# Substitutions in a nanobody modelled against a Riboviria capsid protein

Target, a capsid protein from Riboviria: MPQLQQLVLTDRADTPVSHTFTPVDIQQNVGTVSERTGSPVADPIYSISNRRSGDNYKVTIKMSVPVVQNETVNGISRPVVVRSAYVQATFTFSKDSTEEERNNVVGMFADSFGTGKTLVNDTLVKLEGVY

Starting nanobody, numbered sequentially along the chain: QVQLAESGGGLVQPGGSLRLSCSASGGIDYIYAMGWYRQAPGKQRELVASINSGSDGYTNYADSVKGRFTISRDNVEKRVYLEMNNLKPEDTAVYYCNAGRGFSEYWGQGTQVTVSS

Computed backbone of the complex, before any changes:
């Protein structure tokens, strides 16, 4: 049973930035980590849960990433969340699946986000249609 | 689905105090951040205070309210409070409860706070 712990994620900025997410809490078997940026409404969050549903395990990952623009009015700077990106991924594994099978699925899913995977990158990052 | 209900607004003299309350009900969505925004006539809505779901007292305040306002949260009862002290006329606004940082963002209907003699 994994302990809720720090998660370090690196973005794709021109100079990649490491984002450290630290534990927040566990509610209803959902573990949440966040990058504490100074304002809770502007914090990225990442959550993970594993639940059994009949003959399957469902592992759900959620991520919320705000986009913050600082506005300065009369010498006072305030952060404004102008939009957010949201991610949800649900892995469904049979109770009879092997660790090797699950590891390979996770590996292929992760690999599909590689920048050289044109189908995924053009659809997901460039927001182009699939035909 | 989460629903937010605000209370505690009203008319108060300068220097007075009010306590806003917001309760979240419904849904099973995780609510990481709760907070208070305000909007005065003719102005943009601004963040007043926010708090996360953790127990470490992680909060943020607008500079204009630091030292006068205190946000707190009760995760068991799913409530957030804003204690407003030493109120000034420029604090006059509609105050909105906000809950979010997950897959949904929720807003209350707003409660009027008027600071006037």
């Amino acid at each position: 049973m994994p302990q809720l712990q720090q998660l370090v994620l690196t973005d794709r900025a021109d100079t990649p930035v490491s984002h450290t997410f630290t534990p927040v809490d566990i509610q209803q078997n959902v573990g949440t980590v966040s990058e504490r940026t100074g304002s809770p409404v502007a914090d990225p969050i990442y959550s993970i849960s594993n639940r059994r549903s009949g003959d399957n395990y469902k592992v759900t990952i959620k991520m919320s990433v705000p986009v913050v623009q600082n506005e300065t009015v009369n010498g006072i700077s305030r952060p404004v969340v102008v939009r957010s990106a949201y991610v949800q991924a649900t892995f469904t594994f049979s109770k009879d699946s092997t660790e090797e099978e699950r590891n390979n699925v996770v590996g292929m899913f992760a690999d599909s986000f590689g920048t050289g995977k044109t189908l995924v990158n053009d659809t997901l990052v460039k927001l182009e249609g699939v035909y | 689905q989460v629903q937010l209900a605000e209370s505690g607004g009203g008319l108060v003299q300068p220097g007075g105090s009010l306590r806003l309350s917001c309760s979240a009900s419904g849904g099973i969505d995780y609510i990481y951040a709760m907070g208070w925004y305000r909007q005065a006539p003719g102005k943009q809505r601004e963040l007043v205070a926010s708090i996360n779901s953790g127990s470490d007292g992680y909060t943020n305040y607008a500079d204009s309210v630091k030292g006068r306002f205190t946000i707190s949260r009760d995760n068991v009862e799913k409530r957030v409070y804003l204690e407003m002290n030493n109120l000034k006329p420029e604090d006059t606004a509609v105050y909105y409860c906000n809950a979010g940082r997950g897959f949904s963002e929720y807003w209350g209907q707003g409660t009027q706070v008027t600071v006037s003699s």

All structures and binding outcomes were predicted from modelled interfaces, and none was measured.

## S53R and F103E

In the binder, S53 (CDR2) hydrogen-bonded to target D25, and F103 (CDR3) lay against target K62, Y86, V87 and Q88. The S53R/F103E variant was strongly disfavored by the calculation. It gave no reliable pose; arginine may have been too long for the serine's place, despite a charge complementary to D25.

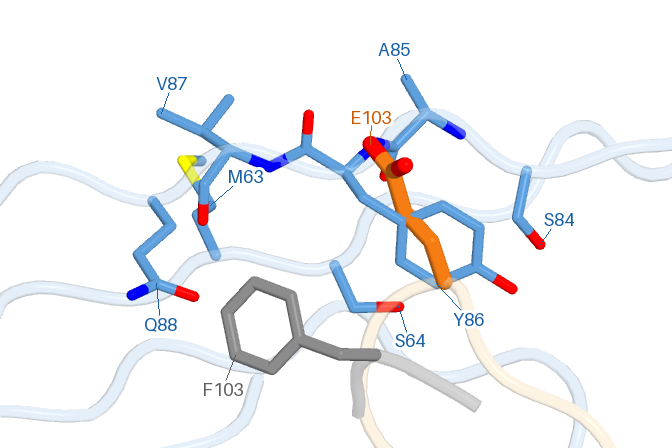
F103E overlaid on the parent's pose near target Y86, V87 and Q88, with the old side chain gray, the new one orange and target residues blue. The close-ups each come from a single predicted structure, whose polar contacts are dashed; the description keeps to bonds found in a majority of the models.

## A33S and S53R

S53R was next paired with A33S in CDR1, where the alanine touched P40 and V41 of a target helix. This variant also came out far behind in the prediction, with no dependable placement. The shared arginine was a plausible cause, although a hydroxyl beside two nonpolar residues could have carried its own cost.

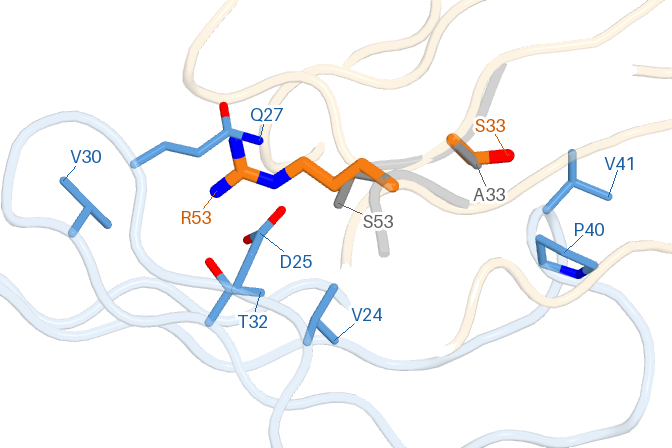
A33S and S53R overlaid on the parent's pose, with target D25, P40 and V41.

## T59S and F103A

T59S trimmed a CDR2 residue that grazed target G38 and P40, while F103A removed the ring lying against target K62 and Y86 to Q88. The pair was predicted to boost binding and became the parent. S59 brushed only P40, and A103 kept contact with Y86. The large ring was apparently dispensable, but the contacts did not explain the gain, and neither substitution was tested alone.

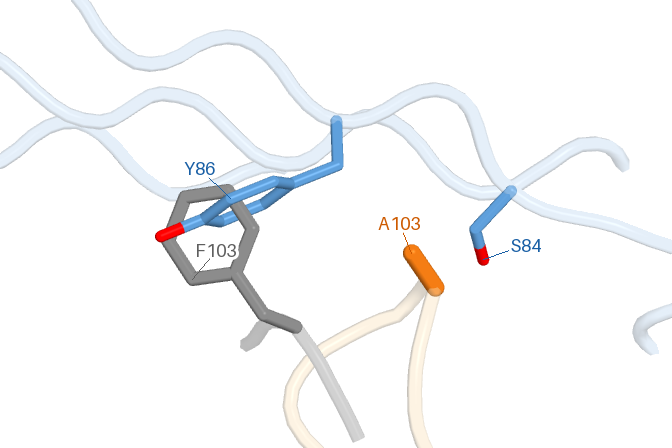
F103A beside target S84 and Y86, with the earlier binder overlaid on the new pose.

## Y30R and Y58Q

Binder Y30 (CDR1) hydrogen-bonded to target D25 and touched Q27 and T32. Binder Y58 (CDR2) rested against target R36, G38, P40 and D43, with hydrogen bonds to D43 and the backbone of T37 and G38. Y30R with Y58Q was computed to be highly unfavorable. No trustworthy complex emerged, perhaps because flexible polar chains could not replace rings that both packed and positioned a hydroxyl.

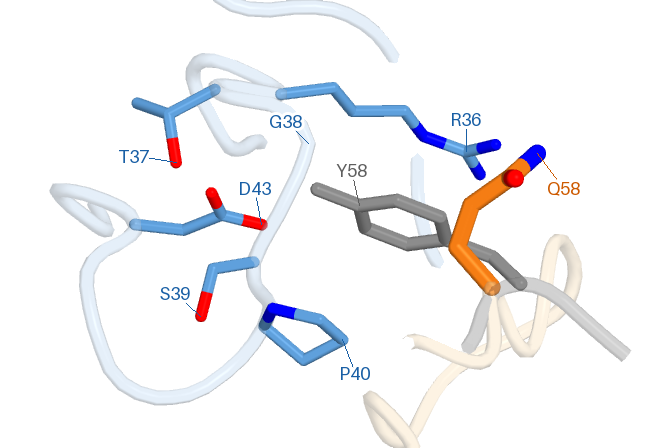
Y58Q superimposed on the parent's pose, with target R36 to P40 and D43.

## N52I and G54M

N52I and G54M enlarged two CDR2 residues that made only glancing contact, N52 with target V24, R36 and P40, and G54 with V24. The calculation strongly disfavored the variant, and its binding mode was unresolved. Light contact need not mean spare room, and losing glycine may also have strained the loop.

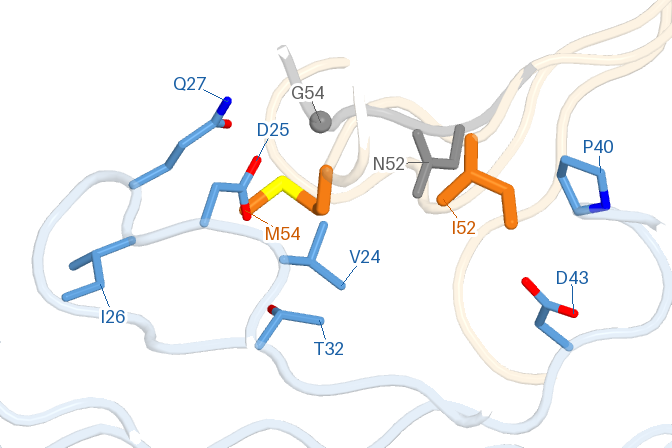
N52I and G54M overlaid on the parent's pose near target V24, D25 and P40.

## G54T and Y58N

G54T altered the glycine skimming target V24, and Y58N replaced the tyrosine bonded to target T37, G38 and D43. Together they were predicted to diminish binding sharply. The variant could not be placed reliably; asparagine was probably too short to span the tyrosine's contacts, though the glycine may also have mattered.

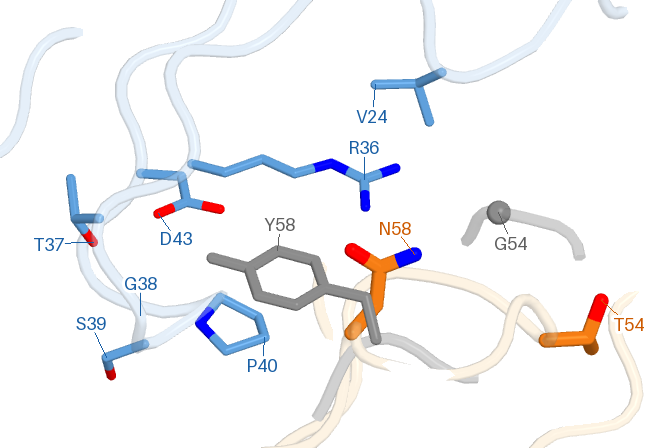
G54T and Y58N on the parent's pose, with target V24, R36, G38 and D43.

## I51L and Y58T

Binder I51 (CDR2) scarcely reached target P40, whereas Y58 lay along the adjoining target loop. I51L with Y58T came out far behind the parent in the prediction and yielded no credible pose. Because I51L was conservative, loss of the tyrosine seemed the likelier cause.

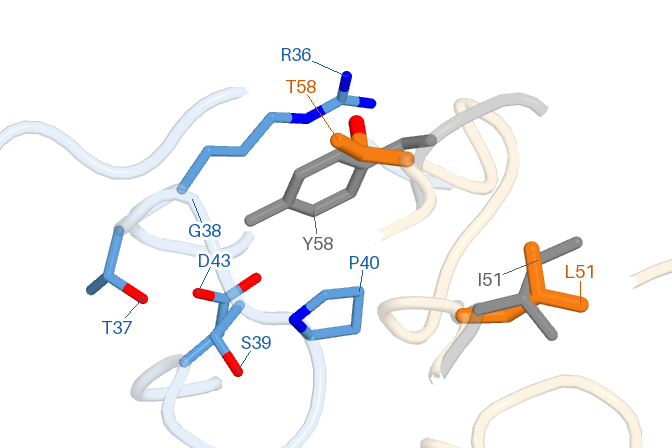
I51L and Y58T overlaid on the parent's pose beside target R36 to P40 and D43.

## S50D and R101F

S50D changed a CDR2 serine resting on target P40, and R101F replaced a CDR3 arginine that sat near the like-charged target K62. The variant was favored by the calculation and was carried forward as the parent. D50 fitted against target S39, P40 and V41, hydrogen-bonding to S39 and the V41 backbone, while F101 made no persistent target contact. Carboxylates readily accept hydrogen bonds from hydroxyls and from backbone amides at the start of a helix, which may explain the fit. Relief of repulsion from K62 could equally have contributed.

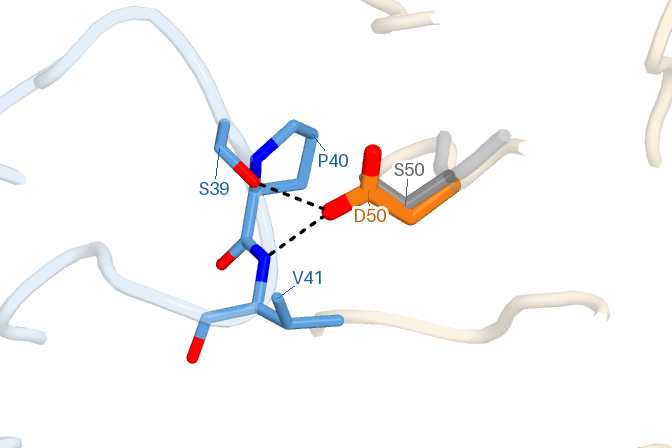
S50D beside target S39, P40 and V41.

## Y32H and D56T

Binder Y32 (CDR1) nestled among target V24, S34, P40, D43 and I45, hydrogen-bonding to S34 and D43. Binder D56 (CDR2) formed a salt bridge with target R36. Y32H with D56T was computed to be very unfavorable, leaving the pose uncertain. Histidine probably lacked the tyrosine's reach, and neutral threonine could not preserve an ion pair.

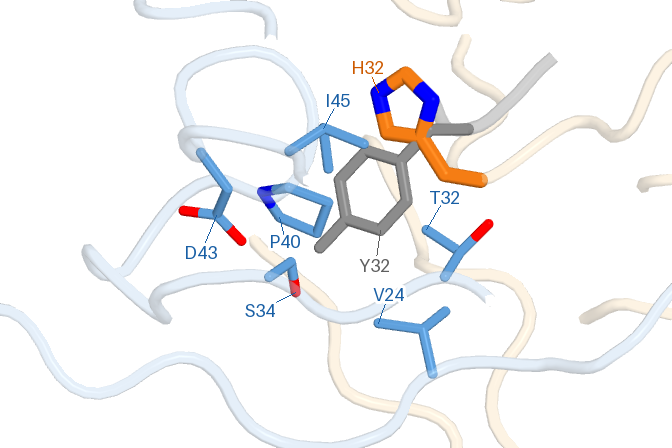
Y32H among target V24, S34, P40, D43 and I45.

## Y32F and D50L

Y32F removed the hydroxyl bonded to target S34 and D43, and D50L removed the carboxylate bonded to target S39 and V41. A large loss of binding was predicted, with no convincing arrangement of the complex. Both replacements offered nonpolar bulk, which suggested that at least one site needed its hydrogen bonds.

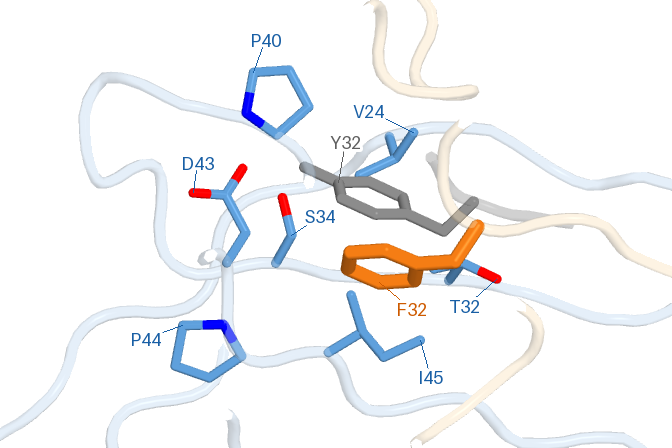
Y32F superimposed on the parent's pose near target S34, D43 and I45.

## Y32V and S59L

Y32V shortened the side chain seated between target V24, P40 and I45, while S59L enlarged one that grazed target G38 and P40. The pair was heavily disfavored by the calculation. No reliable pose was found, but valine would be expected to leave the tyrosine's site underfilled and its polar partners unmet.

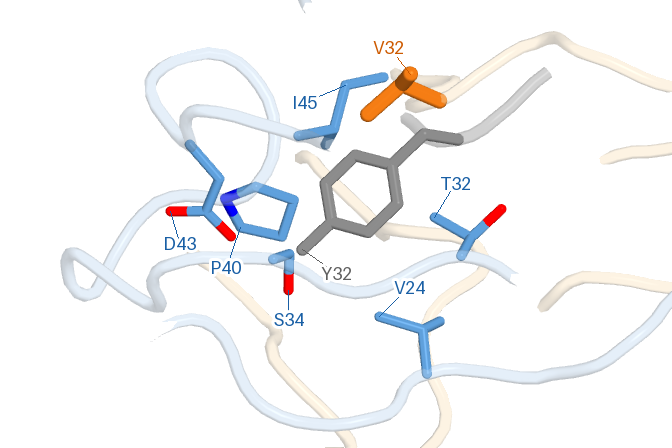
Y32V on the parent's pose, with target V24, S34, P40 and D43.

## Y30K and Y58V

Y30K and Y58V replaced the tyrosines hydrogen-bonded to target D25 and D43, respectively. In the prediction this variant fell far behind, and its placement was doubtful. Every replacement of Y58 had fared similarly, consistent with a need for tyrosine, although each came with a second substitution.

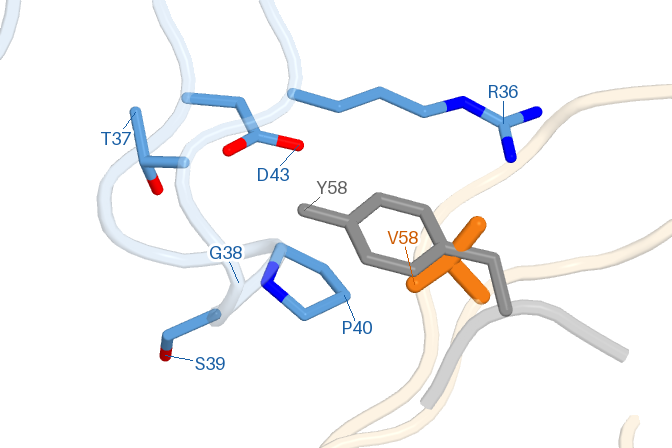
Y58V overlaid on the parent's pose beside target R36, G38, P40 and D43.

## A33R and D50S

A33R put a long cation where alanine touched target P40 and V41, and D50S reverted the aspartate bonded to target S39 and V41. The combination was predicted to diminish binding greatly and gave no dependable model. Crowding against the helix and loss of the aspartate's bonds were both plausible, so the reversion did not isolate the value of D50.

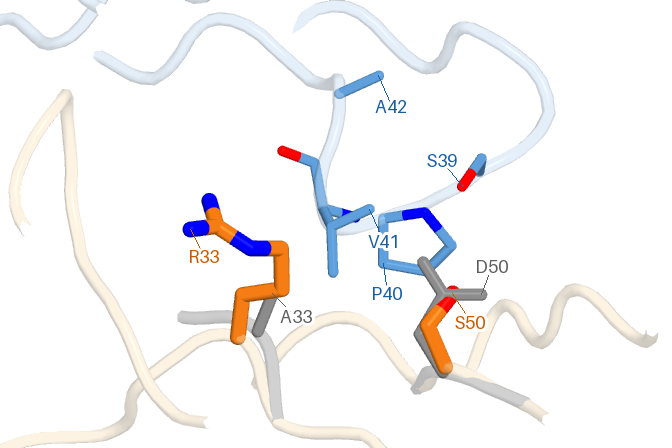
A33R and D50S on the parent's pose, with target S39 to A42.

## Y30F and S53F

Binder Y30 and S53 each hydrogen-bonded to target D25, and Y30F with S53F removed both hydroxyls. The calculation strongly disfavored this variant, whose pose remained uncertain. The D25 carboxylate may have been left without partners, or the ring at position 53 may not have fitted.

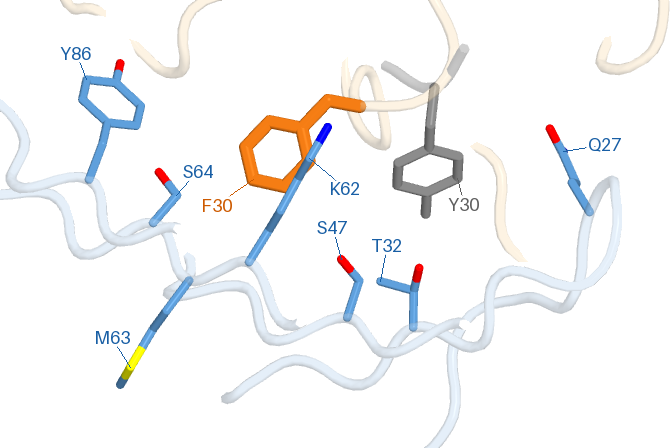
Y30F with target Q27, T32, K62 and Y86.

## S59T and G102R

S59T restored threonine at the fringe of target G38 and P40, and G102R replaced a CDR3 glycine that lightly met target S64 and Y86. The variant came out behind in the prediction. T59 grazed only G38, while R102 lay against Y86 but close to target K62. Repulsion between the positive charges may have outweighed the added packing.

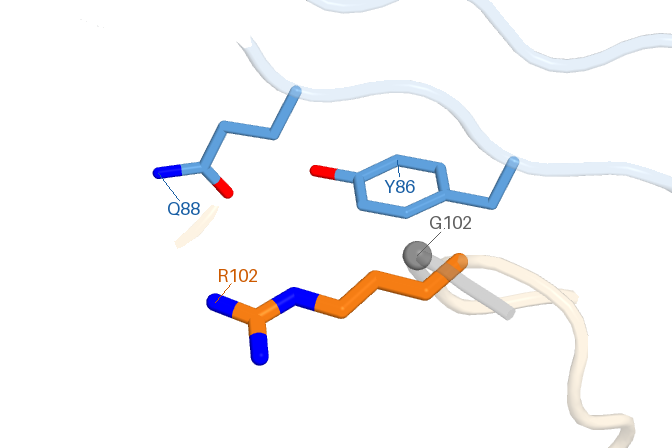
G102R beside target Y86 and Q88.

## D29Q and N52R

Binder D29 (CDR1) hardly contacted target Q28, and N52 rested on target P40 in this parent. D29Q with N52R was computed to be strongly unfavorable. Q29 had no lasting contact, and R52 pressed against target P40 and the like-charged R36. Framework Q44 of the binder also lost its packing against target V73. Repulsion from R36 may have shifted the nanobody.

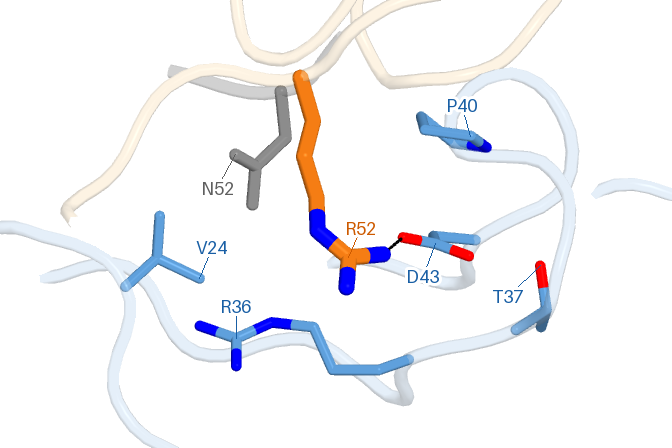
N52R near target R36, P40 and D43.

## I51Q and S53F

I51Q made a residue at the edge of target P40 polar, and S53F replaced the serine bonded to target D25. Binding was predicted to diminish steeply, and no reliable pose resulted. Both bulky replacements of S53 had accompanied large losses, suggesting a need for a small donor, though glutamine at position 51 might also have disturbed the nanobody's core.

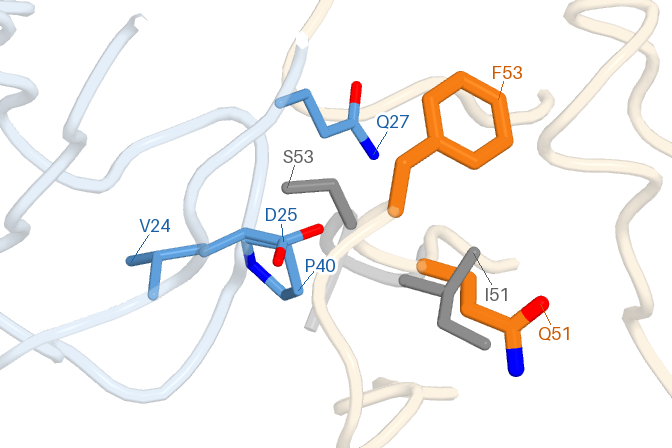
I51Q and S53F overlaid on the parent's pose, with target V24, D25, Q27 and P40.

## S50D, T59S, R101F and F103A together

The best design carried these four substitutions: QVQLAESGGGLVQPGGSLRLSCSASGGIDYIYAMGWYRQAPGKQRELVADINSGSDGYSNYADSVKGRFTISRDNVEKRVYLEMNNLKPEDTAVYYCNAGFGASEYWGQGTQVTVSS

It came out far ahead of the starting nanobody in the prediction, and its interface was modelled with moderate confidence.

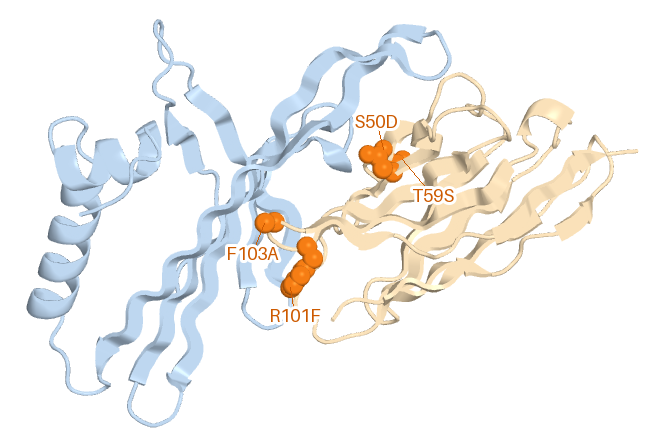
The final complex, with the target pale blue, the binder pale orange and the substituted side chains as orange spheres.

The predictions favored a binder whose CDR1 and CDR2 surrounded target R36 to D43. Tyrosines at binder positions 32 and 58 supplied both packing and hydrogen bonds to target D43, while the hydroxyls of Y30 and the small S53 engaged target D25. Compact A33 lay against the target helix, with D50 bonding to target S39 and V41. Binder D56 and framework E46 paired with target R36 and R78, and framework K43 and Q44 touched the target at V73 and N74. CDR3 contributed little contact, and alanine sufficed at position 103.

Because substitutions came in pairs, these individual preferences remained inferences. The calculations disfavored variants that replaced the interface tyrosines, added bulk at positions 33 or 52 to 54, or brought positive charge near target R36 or K62.